Target, an anti-sigma factor antagonist from Alphaproteobacteria: MGIQAVQHAVSERQGVTIVALQGDIDLECSIEARRLLLGAVEGSDRIVVDLSGVTLLDSSGVASLLEAFQAARRDGKPFVLAAVGDQAYRVLRLARLDSVFDMAGTVEAGIRQARQA

Starting design, a 72-residue minibinder: SRKERLKRIKKILKDFGAELAEENGYDAEKFRKALNGEIPAEEIEGLSEEFKEVFEAFKALLEELEREEENQ

Predicted starting complex, target first:
């Protein structure tokens, strides 16, 4: 039993780094999710997190996104959540985080949003 | 460890909740203490109905983690 890996893909389009996450973003993979997101923020000028493949986002997943958002904000880097599914959106909305994060309906819209910032 | 991860995650949530409260004109220290259960939320002066919902949402996120801690 070790630290659970996060299913993900990292790519770059039009100067925007896209971090696509898949599956459950929970306590079991929290160290990896944190490392991946903070690394992307550190190494990139503009970040889109593609949540289209996320089936479960719990408190630890929310914390990972918040930590990365705070890092991006400190450095003045655009940080957009794209394609947030129903379950993840409900979790974010409960804490009014849908008003804190920049969100886009699709990855393409998120890229445009990140480029305009 | 799992216990250390849970502690760090709770701290991130509490810190962000307090920061959000401060950005909205509320006492960050009282918000954090209330999330810790050290004082009742009513001691946060001027808390709007909207921001009471924010407080309850952060409290619910923390309670989820506490349940995971009990269940290992």

The site was a mostly helical face of the target. It ran from Leu27 and Arg34, across Ser59, Ser60, Ala63 and Glu67, to a hydrophobic patch around Leu66, Leu97 and Val100, with Arg96 at the rim. The binder met it with helices 1 and 3. All structures and outcomes here were predicted by a model, and none was tested experimentally.

The first design carried R8Y, on helix 1. The binder's Arg8 formed a salt bridge with target Glu67 but also sat near the like-charged Arg34. The swap was predicted to be harmless, with no real gain either. Tyr8 packed on both target residues and hydrogen-bonded to Glu67, so losing the salt bridge may have been offset by better packing and less repulsion. Arg8 stayed.

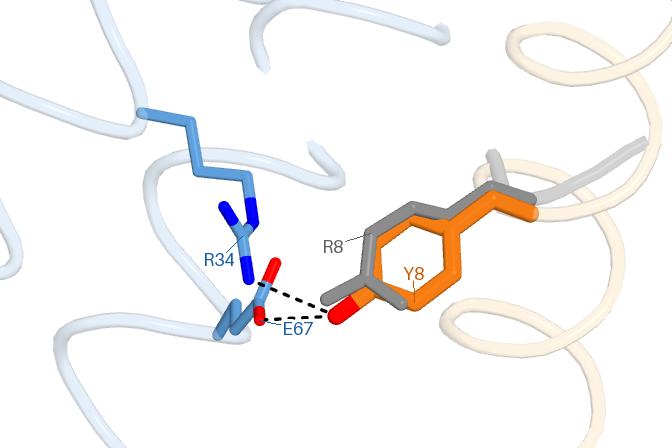
R8Y beside Arg34 and Glu67, with the old side chain in gray, the new one in orange and target residues in blue. Dashes in these pictures mark polar contacts in a single prediction; the description keeps to bonds found in a majority of the models.

E68D shortened a helix 3 residue that only grazed target Leu27. Predicted affinity hardly moved. Asp68 lay near the target's Asp58, a like-charge pairing that apparently cost little, and the swap was not kept.

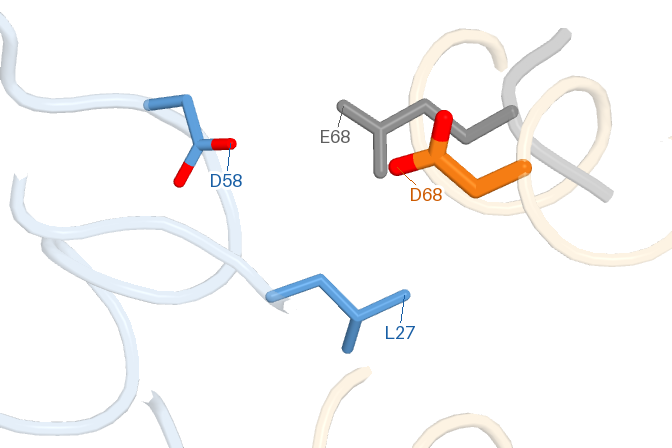
E68D with target Leu27 and Asp58.

Next came L61K, also on helix 3, where Leu61 packed on target Ser59 and made a backbone hydrogen bond to it. This was predicted to be very harmful. The model could no longer place the binder reliably, so there were no new contacts to read. Probably the position was too enclosed for a charge that needs water or a partner.

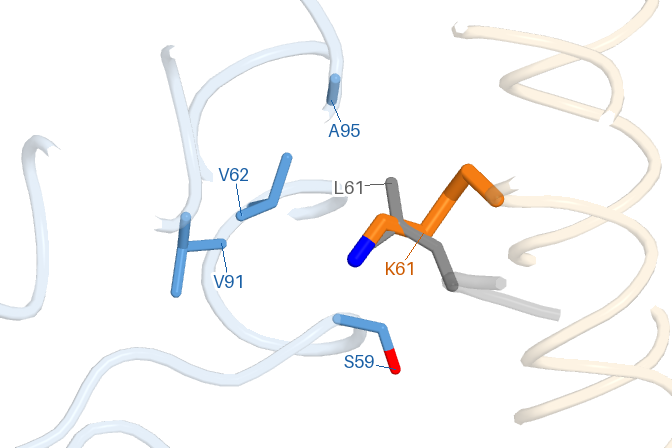
L61K with target Ser59, Val62, Val91 and Ala95.

F16L replaced the helix 1 ring that rested on the target's Leu66, Gln70, Leu97 and Val100. Predicted affinity decreased sharply, and no dependable binding mode emerged. Leucine is hydrophobic too, but it likely lacked the size and flat face to cover this patch.

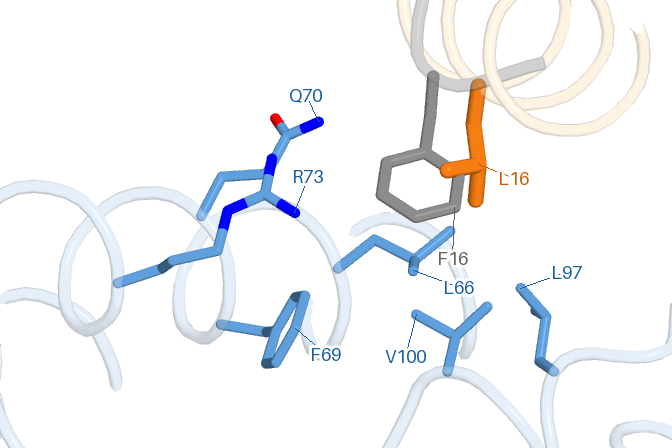
F16L among target Leu66, Phe69, Gln70, Leu97 and Val100.

E64K reversed the charge of a helix 3 residue that hydrogen-bonded to both the side chain and backbone of target Ser59. The swap was expected to hurt, and it left the binder's placement uncertain. A carboxylate can accept hydrogen bonds from a hydroxyl and a backbone NH, whereas lysine's amine only donates, which may explain the loss.

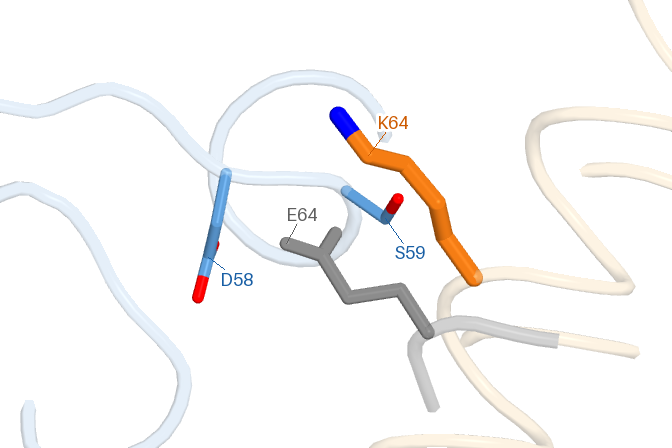
E64K beside target Asp58 and Ser59.

R5A trimmed a helix 1 arginine that hydrogen-bonded to the backbone of target Leu27 and packed on Ile31. It was predicted to be harmless. Ala5 made no lasting contact, while the binder's Arg8 picked up packing on target Arg34. Arg5's contacts thus seemed dispensable, but with nothing gained, the starting sequence remained the working design.

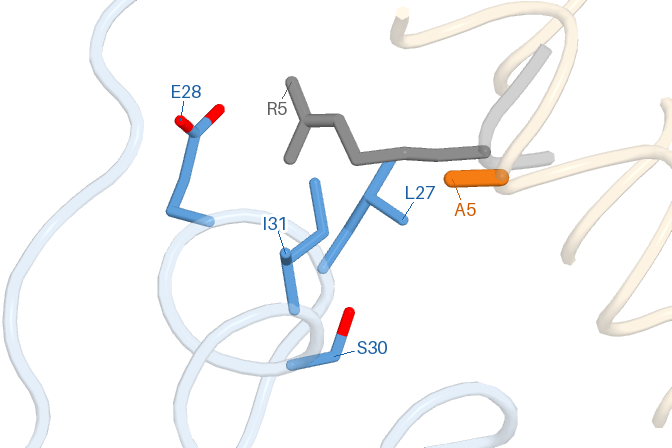
R5A near target Leu27, Glu28, Ser30 and Ile31.

In L20R, the old helix 1 leucine just brushed target Val100. Predicted affinity increased. Arg20 packed on Val100 and hydrogen-bonded to the backbone of target Arg96, although the binder's Glu50 and Ala57 lost packing on Arg96 and Leu94, respectively. Arginine plausibly suited this edge because its long stem could lie on a hydrophobic surface while its tip reached a backbone carbonyl. This became the working design.

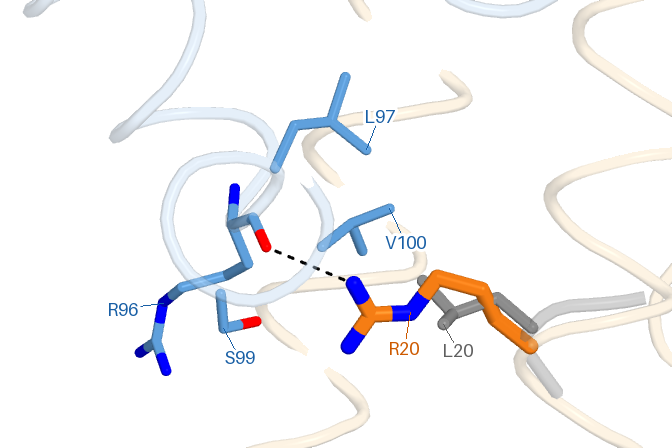
L20R with target Arg96, Leu97, Ser99 and Val100.

A57L+F58Q+E64Y changed helix 3 in three places. Ala57 packed on target Ala95, Phe58 lightly touched Ala95 and Leu97, and Glu64 held Ser59 while lying near Asp58. The combination was predicted to be harmful. The binder settled in a different pose, with Leu57 on target Leu94 and Ala95, Gln58 on Ala95, and Tyr64 on Ser60 and Ala63. Losing the hydrogen bonds to Ser59 would fit the E64K result, but the blame could not be assigned to one swap.

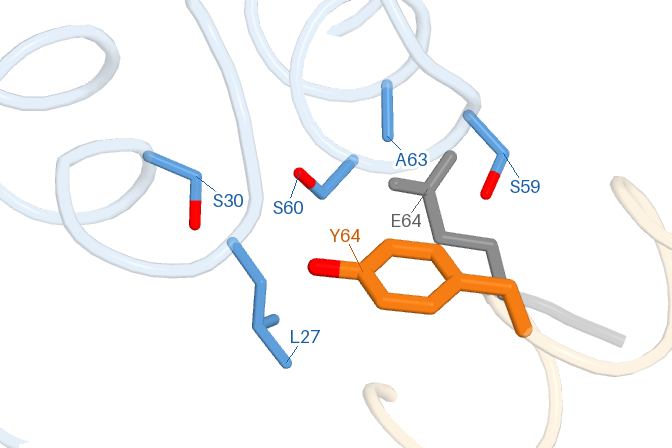
E64Y with target Leu27, Ser59, Ser60 and Ala63, the old binder overlaid on the new pose.

The next design was R8L+F16M+A57L. Arg8 sat near target Arg34, Phe16 covered the hydrophobic patch, now including Phe69, and Ala57 touched Ala95. Together, these swaps were expected to hurt badly, and the model found no convincing pose. Removing the ring at 16 was the obvious suspect after F16L, though the other swaps may have contributed.

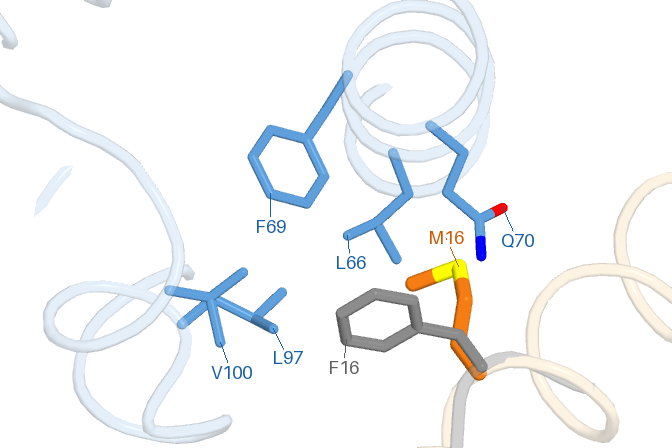
F16M with target Leu66, Phe69, Gln70, Leu97 and Val100, the variant overlaid on the earlier design's pose.

I9H altered a helix 1 residue that packed on target Ser60 and Ala63. It was predicted to be very helpful. His9 kept that packing and added a hydrogen bond to Ser60, while the binder's Glu19 lost its hydrogen bond to target Gln70 and Glu23 its salt bridge with Arg73. A ring with polar nitrogens probably matched this serine-lined surface better than a purely hydrocarbon side chain. His9 joined Arg20 in the working design.

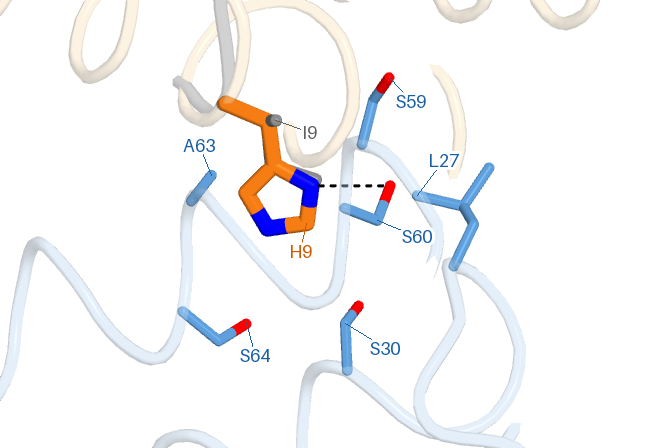
I9H with target Ser30, Ser59, Ser60, Ala63 and Ser64.

R8E put an acid in place of the arginine next to target Arg34. Predicted affinity decreased steeply. Glu8 formed no persistent contact, not even the salt bridge one might guess at. The binder's Glu19 and Glu23 regained their bonds and Glu53 packed on target Arg96, without making up the loss. Repulsion from the target's Glu67 was a possible cause, and Arg8 was retained.

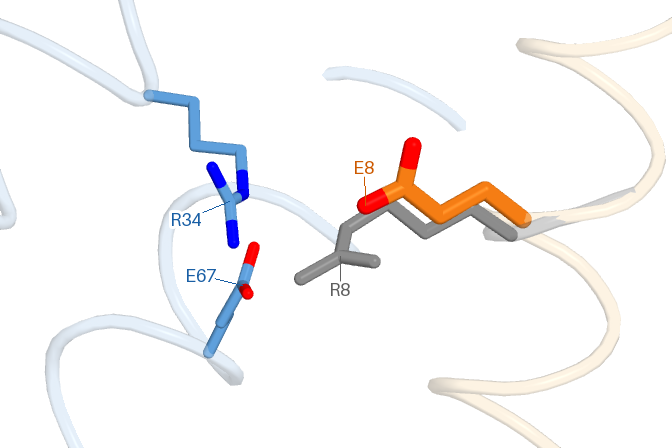
R8E with target Arg34 and Glu67.

I12V removed one carbon from a helix 1 residue packed on target Ala63 and Glu67. The swap was predicted to be very harmful. The pose shifted, Val12 had no stable contact, and the binder's Arg5 and His9 lost their hydrogen bonds to target Leu27 and Ser60. In this background, the extra carbon may have helped keep the helix seated. The swap was dropped.

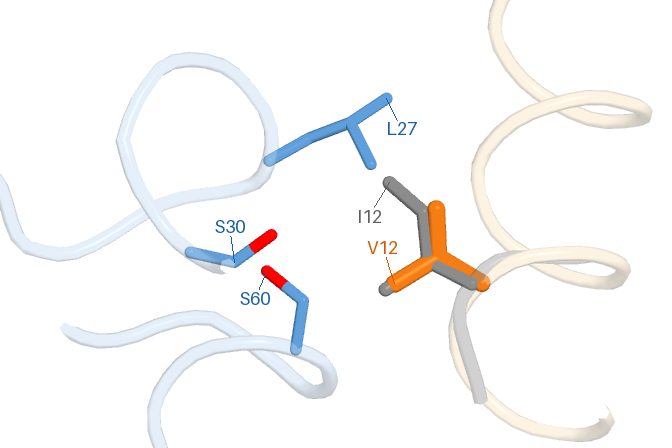
I12V with target Leu27, Ser30 and Ser60, the old binder overlaid on the new pose.

L6I+R8H+A57G touched both contact helices. Leu6 packed on target Leu27, Arg8 still faced Arg34, and Ala57 rested on Ala95. The set was expected to help. Ile6 stayed on Leu27, Gly57 only skimmed Leu94 and Ala95, and His8 packed on and hydrogen-bonded to both Arg34 and Glu67. The binder's His9 gained packing on target Ser30 but lost its Ser60 hydrogen bond, and Arg20 bonded to Ser99 and the Arg96 backbone. A neutral histidine can both donate and accept, which could suit a spot between opposite charges, but no swap was tested alone. All three entered the working design.

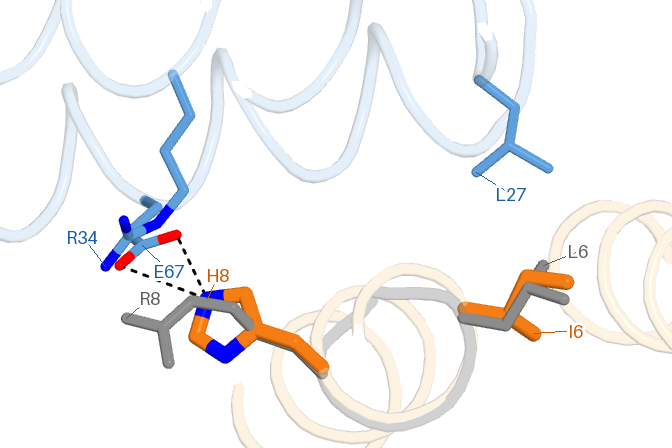
R8H and L6I with target Leu27, Arg34 and Glu67.

Then came R5N+V54Y+L65Y. Arg5 contacted target Ile31 and the Leu27 backbone, while on helix 3 Val54 packed on Arg96 and Leu65 on Ser59 and Ser60. A large decrease in affinity was predicted. Asn5 kept only the Ile31 packing, Tyr54 stayed on Arg96, and Tyr65 packed on Ser59 and hydrogen-bonded to Ser60. The binder's Phe58 gained packing on target Leu97, but Arg20 lost its packing on Arg96 and a bond to the Ala95 backbone. Since R5A had been tolerated, the bulky tyrosines were the likelier cause, though the contacts did not settle it.

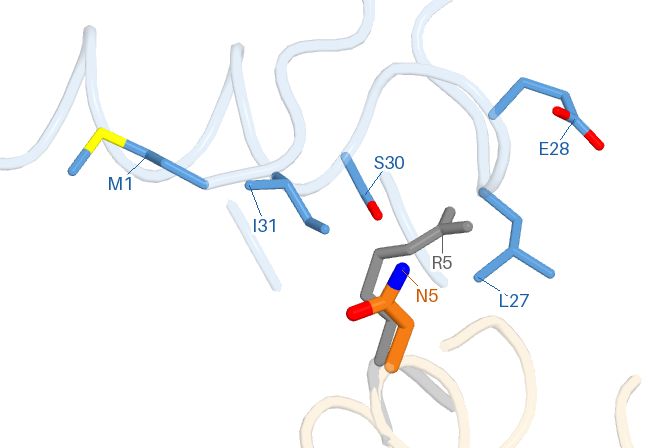
R5N with target Met1, Leu27, Glu28, Ser30 and Ile31.

I44V changed a binder loop residue that had no regular contact with the target. Predicted affinity was essentially unchanged. Val44 was equally remote, which probably explained the result, although the binder's His8 lost its packing on target Arg34. Ile44 stayed.

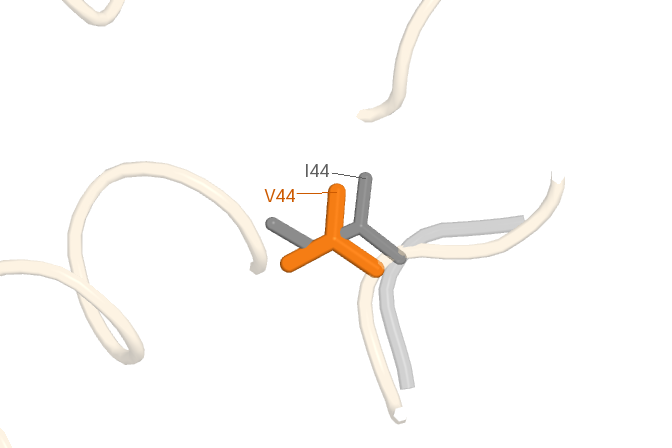
I44V, with no target residue close enough to draw.

I12V was tried again, now alongside Ile6, His8 and Gly57, with Ile12 still packed on target Ala63 and Glu67. This time it was predicted to be harmless. Val12 kept both contacts. Perhaps His8's bonds to target Arg34 and Glu67 now steadied the helix; in any case, the cost of the same swap depended on its background. With no gain, it was not kept.

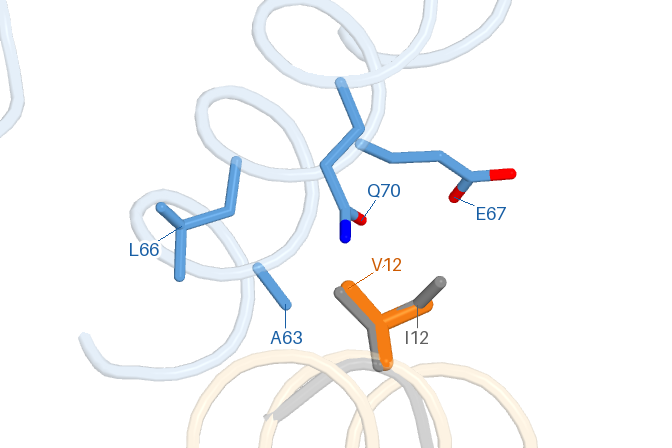
I12V with target Ala63, Leu66, Glu67 and Gln70.

The best design overall was L6I+R8H+I9H+L20R+A57G, with a confidently modelled interface and a predicted affinity far above the start: SRKERIKHHKKILKDFGAERAEENGYDAEKFRKALNGEIPAEEIEGLSEEFKEVFEGFKALLEELEREEENQ

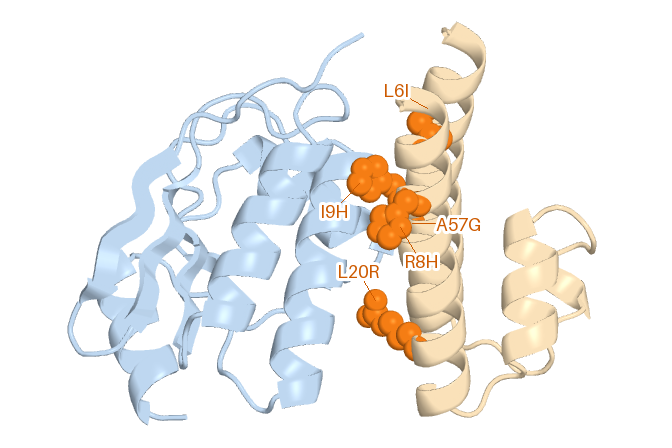
The final complex, with the target in pale blue, the binder in pale orange and side chains that differ from the start as orange spheres.

For this target, the predictions favored a binder with phenylalanine at 16 over the hydrophobic patch, and with leucine at 61 and glutamate at 64 against target Ser59. They favored histidine at 9, by target Ser30, Ser60 and Ala63, and arginine at 20, reaching across Val100 to the backbone around Arg96. Histidine at 8 bridged target Arg34 and Glu67, though its benefit was seen only with other swaps. Isoleucine was safer than valine at 12, while binder positions 5, 44 and 68 tolerated the single swaps tried. The predictions argued against leucine at 16, lysine at 61 or 64, glutamate at 8 and, less certainly, tyrosines at 54 and 65.